# A minibinder against a topoisomerase zinc finger protein

The target was a DNA topoisomerase type IA zinc finger domain-containing protein from Bacilli, possibly a single domain of it.

Target sequence: MIGTCPKCQHHIVDKGEFLGCDNYPECKFTLPKKWSGKTIPKKNIQELLEKGTTSEIKGFKSKKGKNFNAKLKIVENRVTFDFDK

Starting binder: QQQQQQERFEEYEDYQEYYRFYDEFYEFVEKQVERFARKNKSKEAAEEIFYIMMSFLMTQLNGFDGNNDEEFLEKLLKKLQQLIKALLKKQQQQ

Nothing here was measured experimentally; all structures and effects on binding were computational predictions.

## The target's Arg78–Phe81 strand and Lys15–Phe18 loop

Step 1. For the p.Arg8Leu/p.Tyr19Ser variant, the predicted affinity held steady. Both positions lay on binder helix 1. Arg8 had rested against target Phe83 and hydrogen-bonded to its backbone, whereas leucine found no lasting partner. Tyr19 had covered target Trp35, Arg78 and Val79; the much smaller serine hydrogen-bonded to target Thr80 instead, and the binder shifted. Gains and losses may have cancelled, and the starting sequence remained the working design.

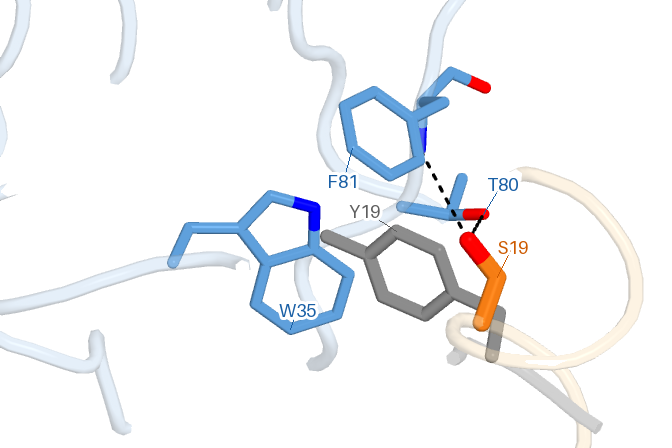
p.Tyr19Ser near target Trp35, Thr80 and Phe81, with the old binder laid onto the new pose, the old side chain in gray, the new in orange and target residues in blue. These views use one predicted model apiece and draw its polar contacts as dashes; the text follows the consensus of the predictions, so the two can differ.

Step 2. As for p.Tyr51Phe/p.Ser55Gln, the binder ended up binding worse in the prediction. On helix 2, Tyr51 had lain against target Lys15 and Phe18, and Ser55 against target Glu17. The variant could not be placed reliably, so its contacts offered no explanation, and neither edit was kept.

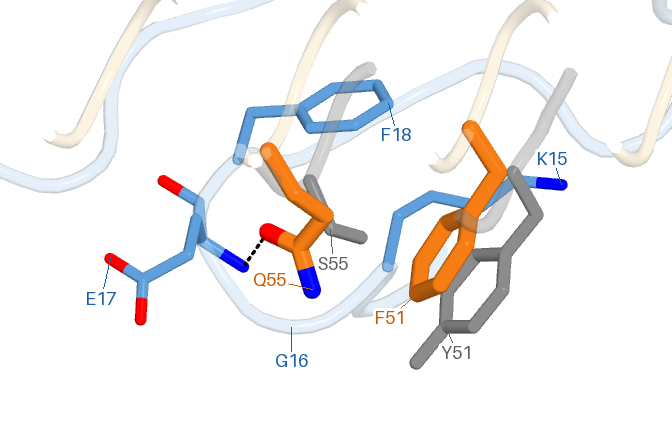
p.Ser55Gln and p.Tyr51Phe beside target Lys15, Glu17 and Phe18.

Step 3. With p.Tyr26Ile/p.Ser55Asn applied, predicted binding was enhanced. Asn55 hydrogen-bonded to the backbone of target Lys15 and Glu17 and also touched target Phe18. A short amide suits an exposed loop because it can pair with backbone groups while giving up little flexibility. The pose shifted: binder position 26 moved from target Lys28 to Arg78, and binder Glu30 gained a salt bridge with that arginine. The credit could not be divided, and both edits entered the working design.

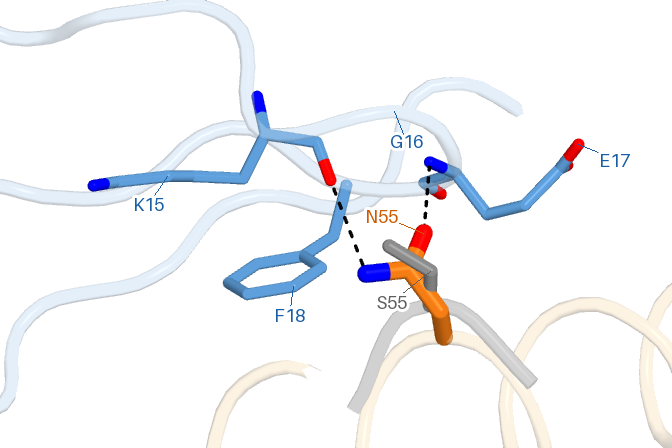
p.Ser55Asn beside the target loop from Lys15 to Phe18.

## The target's Tyr24 loop and neighbouring surfaces

Step 4. For the p.Asp23Ser/p.Glu27Asp/p.Glu47Gln variant, the computed affinity improved. On helix 1, Ser23 replaced a salt bridge to target Arg78 with hydrogen bonds, while Asp27 formed a salt bridge where glutamate had only grazed the arginine. On helix 2, Gln47 kept its contact with target Tyr24 and added hydrogen bonds to the backbone of target Asp22 and Tyr24. Unlike a carboxylate, an amide can donate to backbone carbonyls, which may have helped. Binder Val33 also reached target Tyr24. All three edits were carried forward.

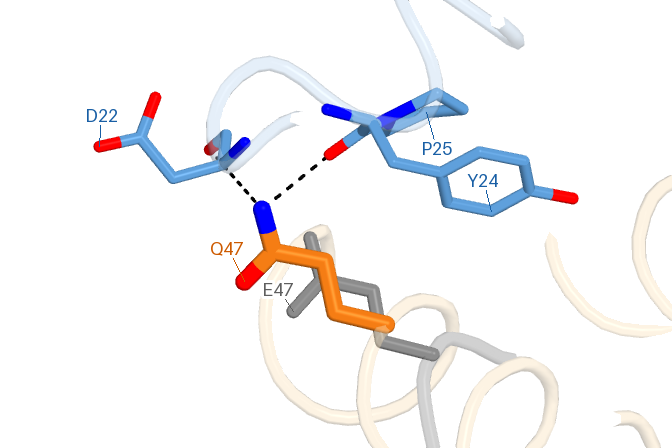
p.Glu47Gln beside target Asp22, Tyr24 and Pro25.

Step 5. As for p.Glu17Arg/p.Gln47Leu, the modelled binder ended up binding worse. Binder Glu17 had formed a salt bridge with target Lys63, and arginine put a positive charge beside that lysine instead. Leu47 still touched target Tyr24, but its side chain could not hydrogen-bond to the loop. Either change could have been costly, and both were dropped.

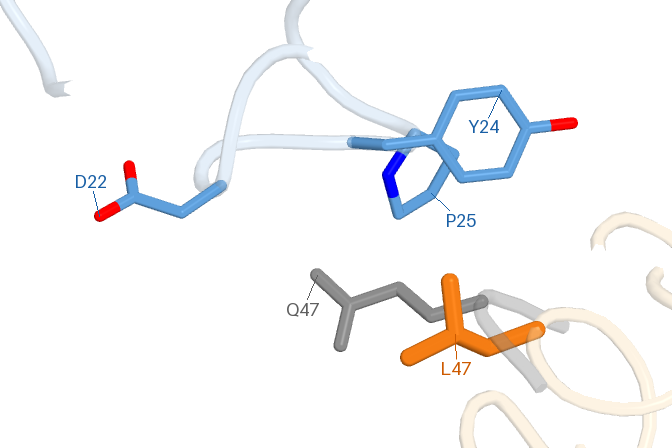
p.Gln47Leu beside target Asp22, Tyr24 and Pro25.

Step 6. With p.Tyr22Leu/p.Tyr51Trp applied, binding was predicted to be reduced. Binder Tyr22, on helix 1, had spanned target Pro32, Trp35 and Arg78, while leucine only brushed Pro32. Trp51 met the same target residues as the tyrosine before it, Lys15 and Phe18, so its bulk won no new partner. The lost coverage at position 22 seemed the likelier cause. The working design was unchanged.

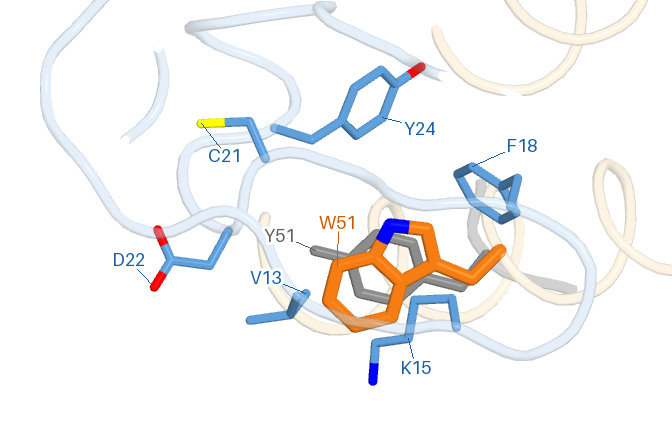
p.Tyr51Trp with target Lys15, Phe18, Asp22 and Tyr24.

## Helix 1 along the target's lysines and phenylalanines

Step 7. For the p.Glu7Leu variant, the predicted affinity stayed about level. Binder Glu7 had lost its salt bridge to target Lys66 when the pose shifted in step 3, and leucine made no persistent contact either. This position at the end of the interface apparently mattered little, and the edit was not kept.

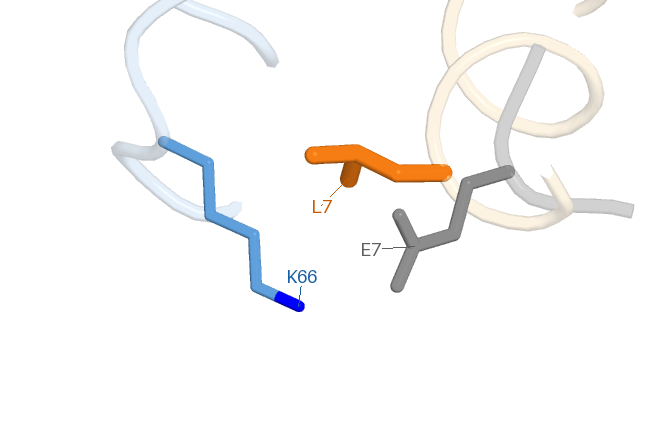
p.Glu7Leu near target Lys66.

Step 8. As for p.Tyr15Arg/p.Tyr51Asp, the binder was expected to bind better. Arg15 gave up the tyrosine's contacts with target Ser36 and Lys61 but still lay against target Phe68, Phe81 and Phe83, as its long aliphatic stem allows. Asp51 let go of target Phe18 and formed a salt bridge with target Lys15. That charge pairing was a plausible source of the gain, although it was not tested alone. Both edits joined the working design.

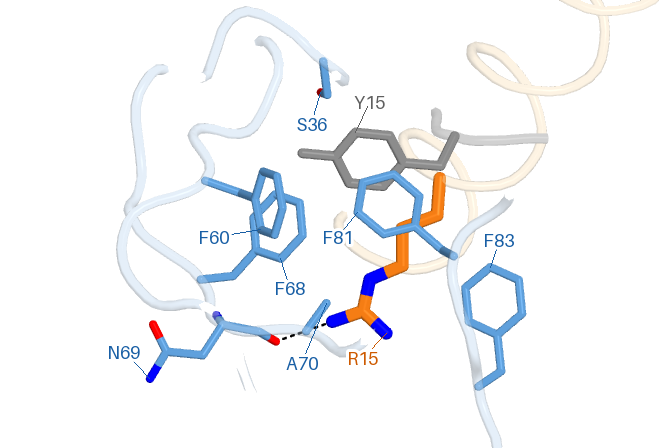
p.Tyr15Arg among target Ser36, Phe68, Phe81 and Phe83.

Step 9. With p.Glu10Leu/p.Arg15Met applied, binding was presumably maintained, going by the prediction. Binder position 10 lost its salt bridge to target Lys64 and kept only a glancing contact. Met15 lay against the same target phenylalanines as arginine, suggesting that this patch needed a long side chain more than a charge. Neither edit was adopted.

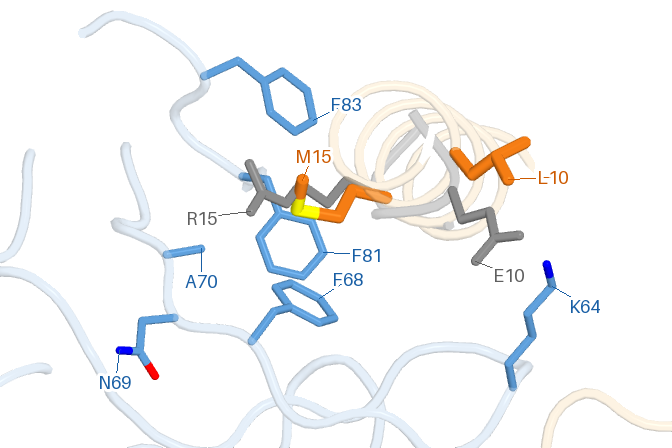
p.Arg15Met and p.Glu10Leu with target Lys64, Phe68, Phe81 and Phe83.

Step 10. For the p.Tyr19Ser variant, the modelled affinity improved. Binder Tyr19 had leaned on target Trp35, Val79 and Thr80. Serine hydrogen-bonded to target Thr80 and to the backbone of Phe81, so a small hydroxyl side chain appeared to suit this strand better than a ring. The gain belonged to this edit alone, and it was kept. In step 1 the same edit had brought no net benefit, but there it came with p.Arg8Leu, in an earlier design, and without the bond to target Phe81.

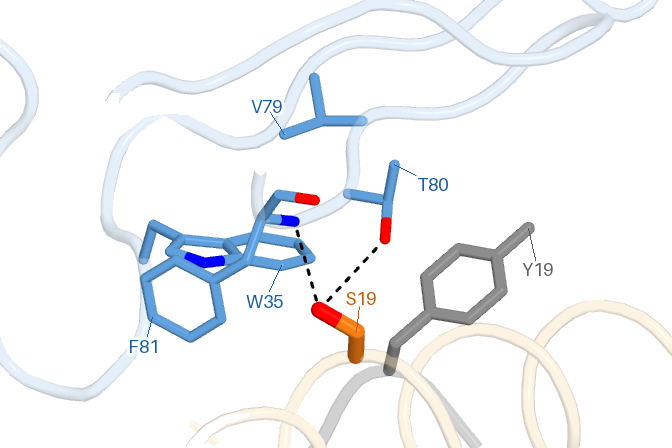
p.Tyr19Ser beside target Trp35, Val79, Thr80 and Phe81.

Step 11. As for p.Asp14Glu/p.Arg15Gln, the binder was predicted to bind about as well as before. Binder Asp14 had hydrogen-bonded to target Ser62 and the backbone of Lys63 and Lys64; of these bonds, the longer glutamate kept only that to Lys63. Gln15 covered target Phe68, Phe81 and Phe83, again suggesting that this position needed no charge. The working design stayed as it was.

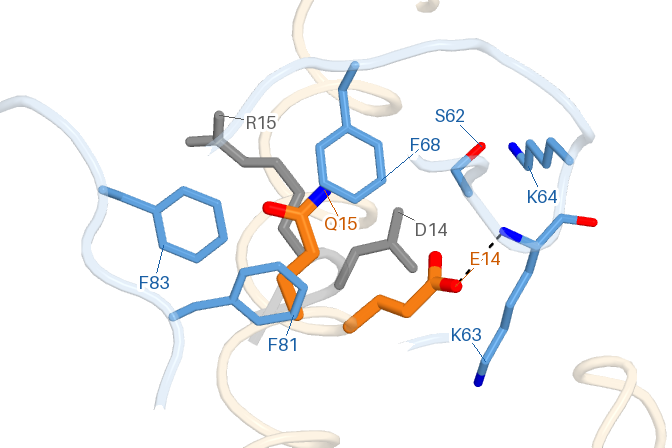
p.Arg15Gln and p.Asp14Glu with target Ser62, Lys63, Lys64, Phe68, Phe81 and Phe83.

Step 12. With p.Glu11Leu applied, computed binding was maintained. Binder position 11 exchanged a salt bridge with target Lys66 for a nonpolar contact with target Phe68. Lying between a charge and a ring, it seemed about equally well served by either chemistry. The edit was left out.

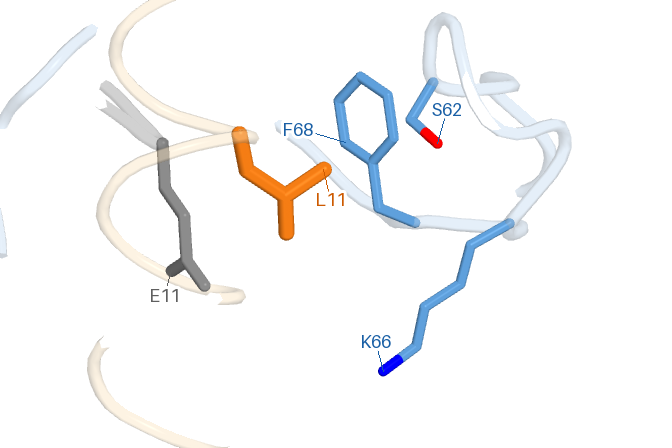
p.Glu11Leu near target Ser62, Lys66 and Phe68.

## Around target Tyr24 and Trp35

Step 13. For the p.Ala46Gly/p.Gln47Leu variant, the predicted affinity held steady. Binder position 46 only skimmed target Tyr24 before and after. Leu47 lost the hydrogen bond to that tyrosine's backbone but stayed in contact with the residue. The bond was evidently dispensable here, which pointed toward p.Glu17Arg as the costlier edit in step 5, though the working design had changed since then. Neither edit was retained.

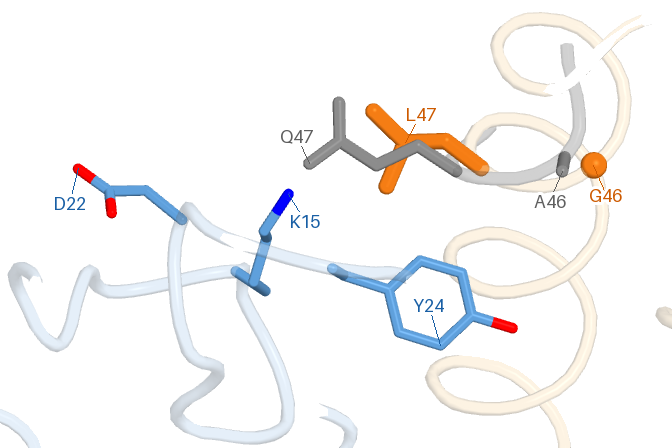
p.Gln47Leu and p.Ala46Gly near target Lys15, Asp22 and Tyr24.

Step 14. As for p.Gln47Trp/p.Met58Lys, the binder ended up binding far worse in the model. Both edits lay on helix 2, where Gln47 had held target Tyr24 and Met58 had touched target Glu17. No trustworthy pose emerged for the variant. Tryptophan may have been too bulky for the Tyr24 loop, but contacts could not confirm this or rule out the lysine as the cause. Both edits were discarded.

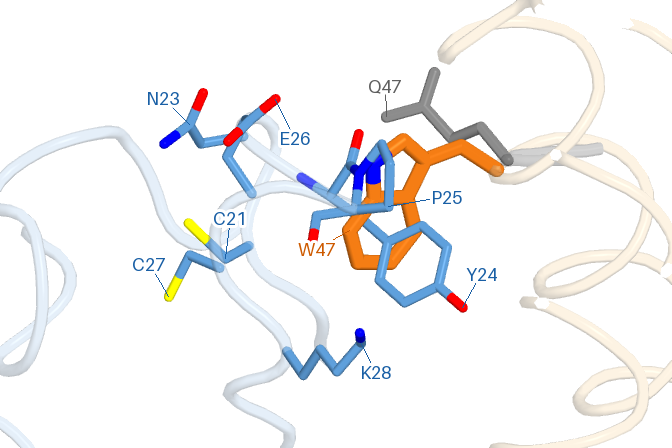
p.Gln47Trp near target Asn23, Tyr24 and Pro25, with the variant laid onto the earlier design's pose.

Step 15. With p.Asp14Leu/p.Tyr22Phe applied, predicted binding was reduced. Binder Phe22 preserved the contacts with target Pro32 and Trp35. Leu14, however, lost the hydrogen bonds to the target's Ser62–Lys64 turn and merely rested against Lys63. Leaving those polar groups without a partner seemed the likelier cause, although the missing tyrosine hydroxyl could also have mattered. The pair was set aside.

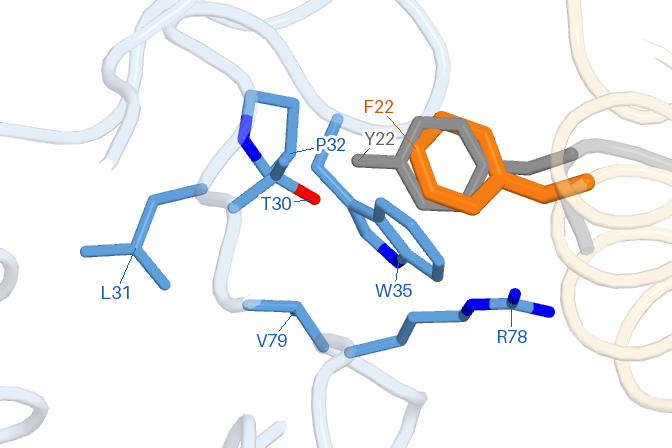
p.Tyr22Phe with target Thr30, Pro32, Trp35 and Arg78.

Step 16. For the p.Tyr22Gln/p.Gln47Asn variant, the computed affinity declined. Binder Gln22 still reached target Trp35 but no longer Pro32. Asn47, one methylene shorter than glutamine, lost the backbone hydrogen bond to target Tyr24. Since leucine had done without that bond in step 13, losing the ring at position 22 may have mattered more. Neither edit was carried forward.

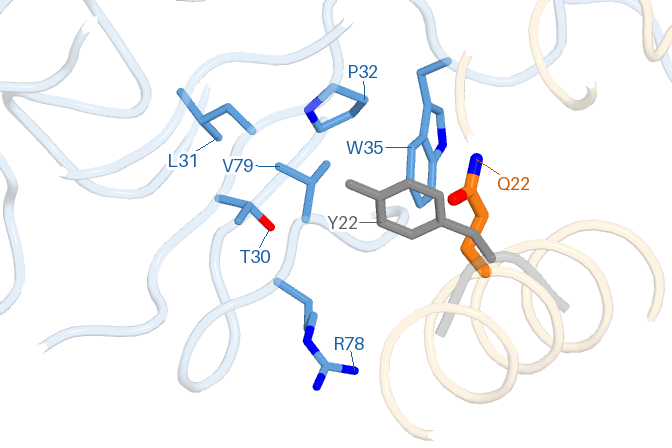
p.Tyr22Gln with target Thr30, Pro32, Trp35 and Arg78.

Step 17. As for p.Tyr18Gln/p.Asp51His, the binder was expected to bind worse. Binder Tyr18 had lain against target Trp35 and Ser36, whereas glutamine offered only a hydrogen bond to Ser36. His51 traded the salt bridge with target Lys15 for a bond to its backbone. Binder Ser23 also lost its hydrogen bonds to target Arg78. Any of these losses could have contributed, and the working design stood.

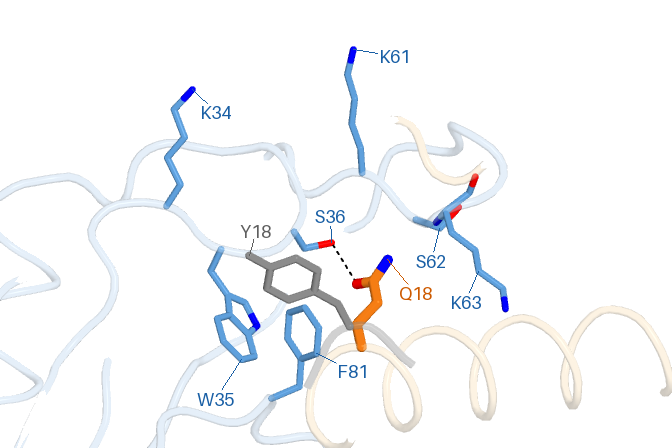
p.Tyr18Gln near target Lys34, Trp35, Ser36 and Phe81.

## The target's Lys61–Lys64 and Lys15–Phe18 segments

Step 18. With p.Asp14Gln/p.Asp69Glu applied, binding was predicted to be enhanced. Binder Gln14 hydrogen-bonded to the backbone of target Lys61 and Lys63 and lay along Ser62. An amide both donates and accepts hydrogen bonds, which may explain why it reached a partner that aspartate, glutamate and leucine had not. On helix 3, Glu69 kept the salt bridge to target Lys63. Their separate effects were unknown, and both entered the working design.

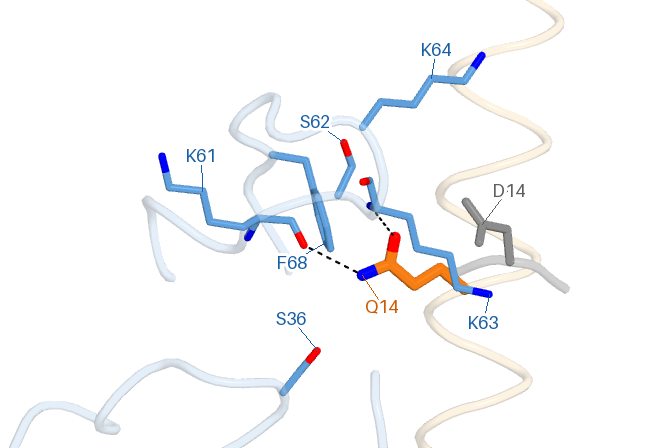
p.Asp14Gln beside target Lys61, Ser62, Lys63 and Lys64.

Step 19. For the p.Ala37Leu/p.Asn55Arg/p.Phe64Leu variant, the predicted affinity declined sharply. Binder Leu37 gained a contact with target Pro25, while binder loop position 64 had no steady target partner either way. Arg55 lost the backbone bond to target Glu17 and brought a long, positive side chain near target Lys15. Elsewhere, binder Gln47 lost its bond to target Tyr24, and Glu69 its salt bridge to target Lys63. These changes did not fully explain so large a drop, and removing Phe64 may have disturbed the binder's own fold. None of the edits was kept.

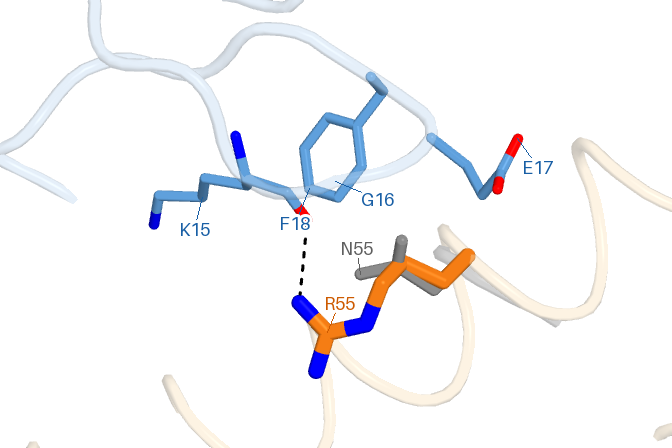
p.Asn55Arg beside target Lys15, Gly16, Glu17 and Phe18.

## What the target wanted from a binder

The best design overall was the one from step 18, which carried the edits of steps 3, 4, 8, 10 and 18. It was predicted to bind far better than the starting binder, with a confidently modelled interface.

Final binder: QQQQQQERFEEYEQRQEYSRFYSEFIDFVEKQVERFARKNKSKEAAQEIFDIMMNFLMTQLNGFDGNNEEEFLEKLLKKLQQLIKALLKKQQQQ

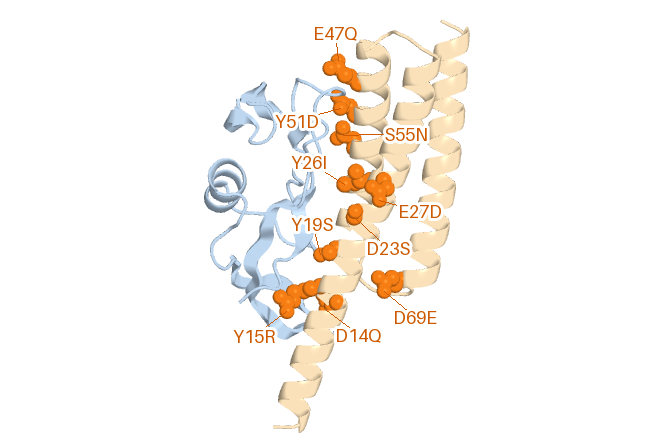
The whole final complex, with the target in pale blue, the binder in pale orange and the side chains that differ from the start as orange spheres.

The predictions favored short or mid-length polar side chains wherever the target exposed its backbone: binder Gln14 at target Lys61–Lys63, Ser19 at Thr80 and Phe81, Gln47 at Tyr24, and Asn55 at Lys15 and Glu17. Only Ser19 was shown to help on its own, and leucine could stand in at position 47. They also favored acids facing the target's positive charges, with binder Asp51 at target Lys15, Glu17 and Glu69 at Lys63, and Asp27 and Glu30 at Arg78, supported by binder Ser23 and Ile26.

On the target's aromatic surfaces, the predictions favored keeping binder Tyr18 and Tyr22 against target Trp35, while binder Phe50 and Met54 covered target Phe18. Binder position 15 accepted arginine, methionine or glutamine against the target's phenylalanine cluster, and positions 7, 10 and 11 tolerated leucine without gain.

The changes to avoid, all inferred from combined edits, were a positive charge at binder position 17, leucine at 14, replacement of the tyrosines at 18 and 22, tryptophan at 47, a ring in place of the acid at 51, and side chains longer than asparagine at 55.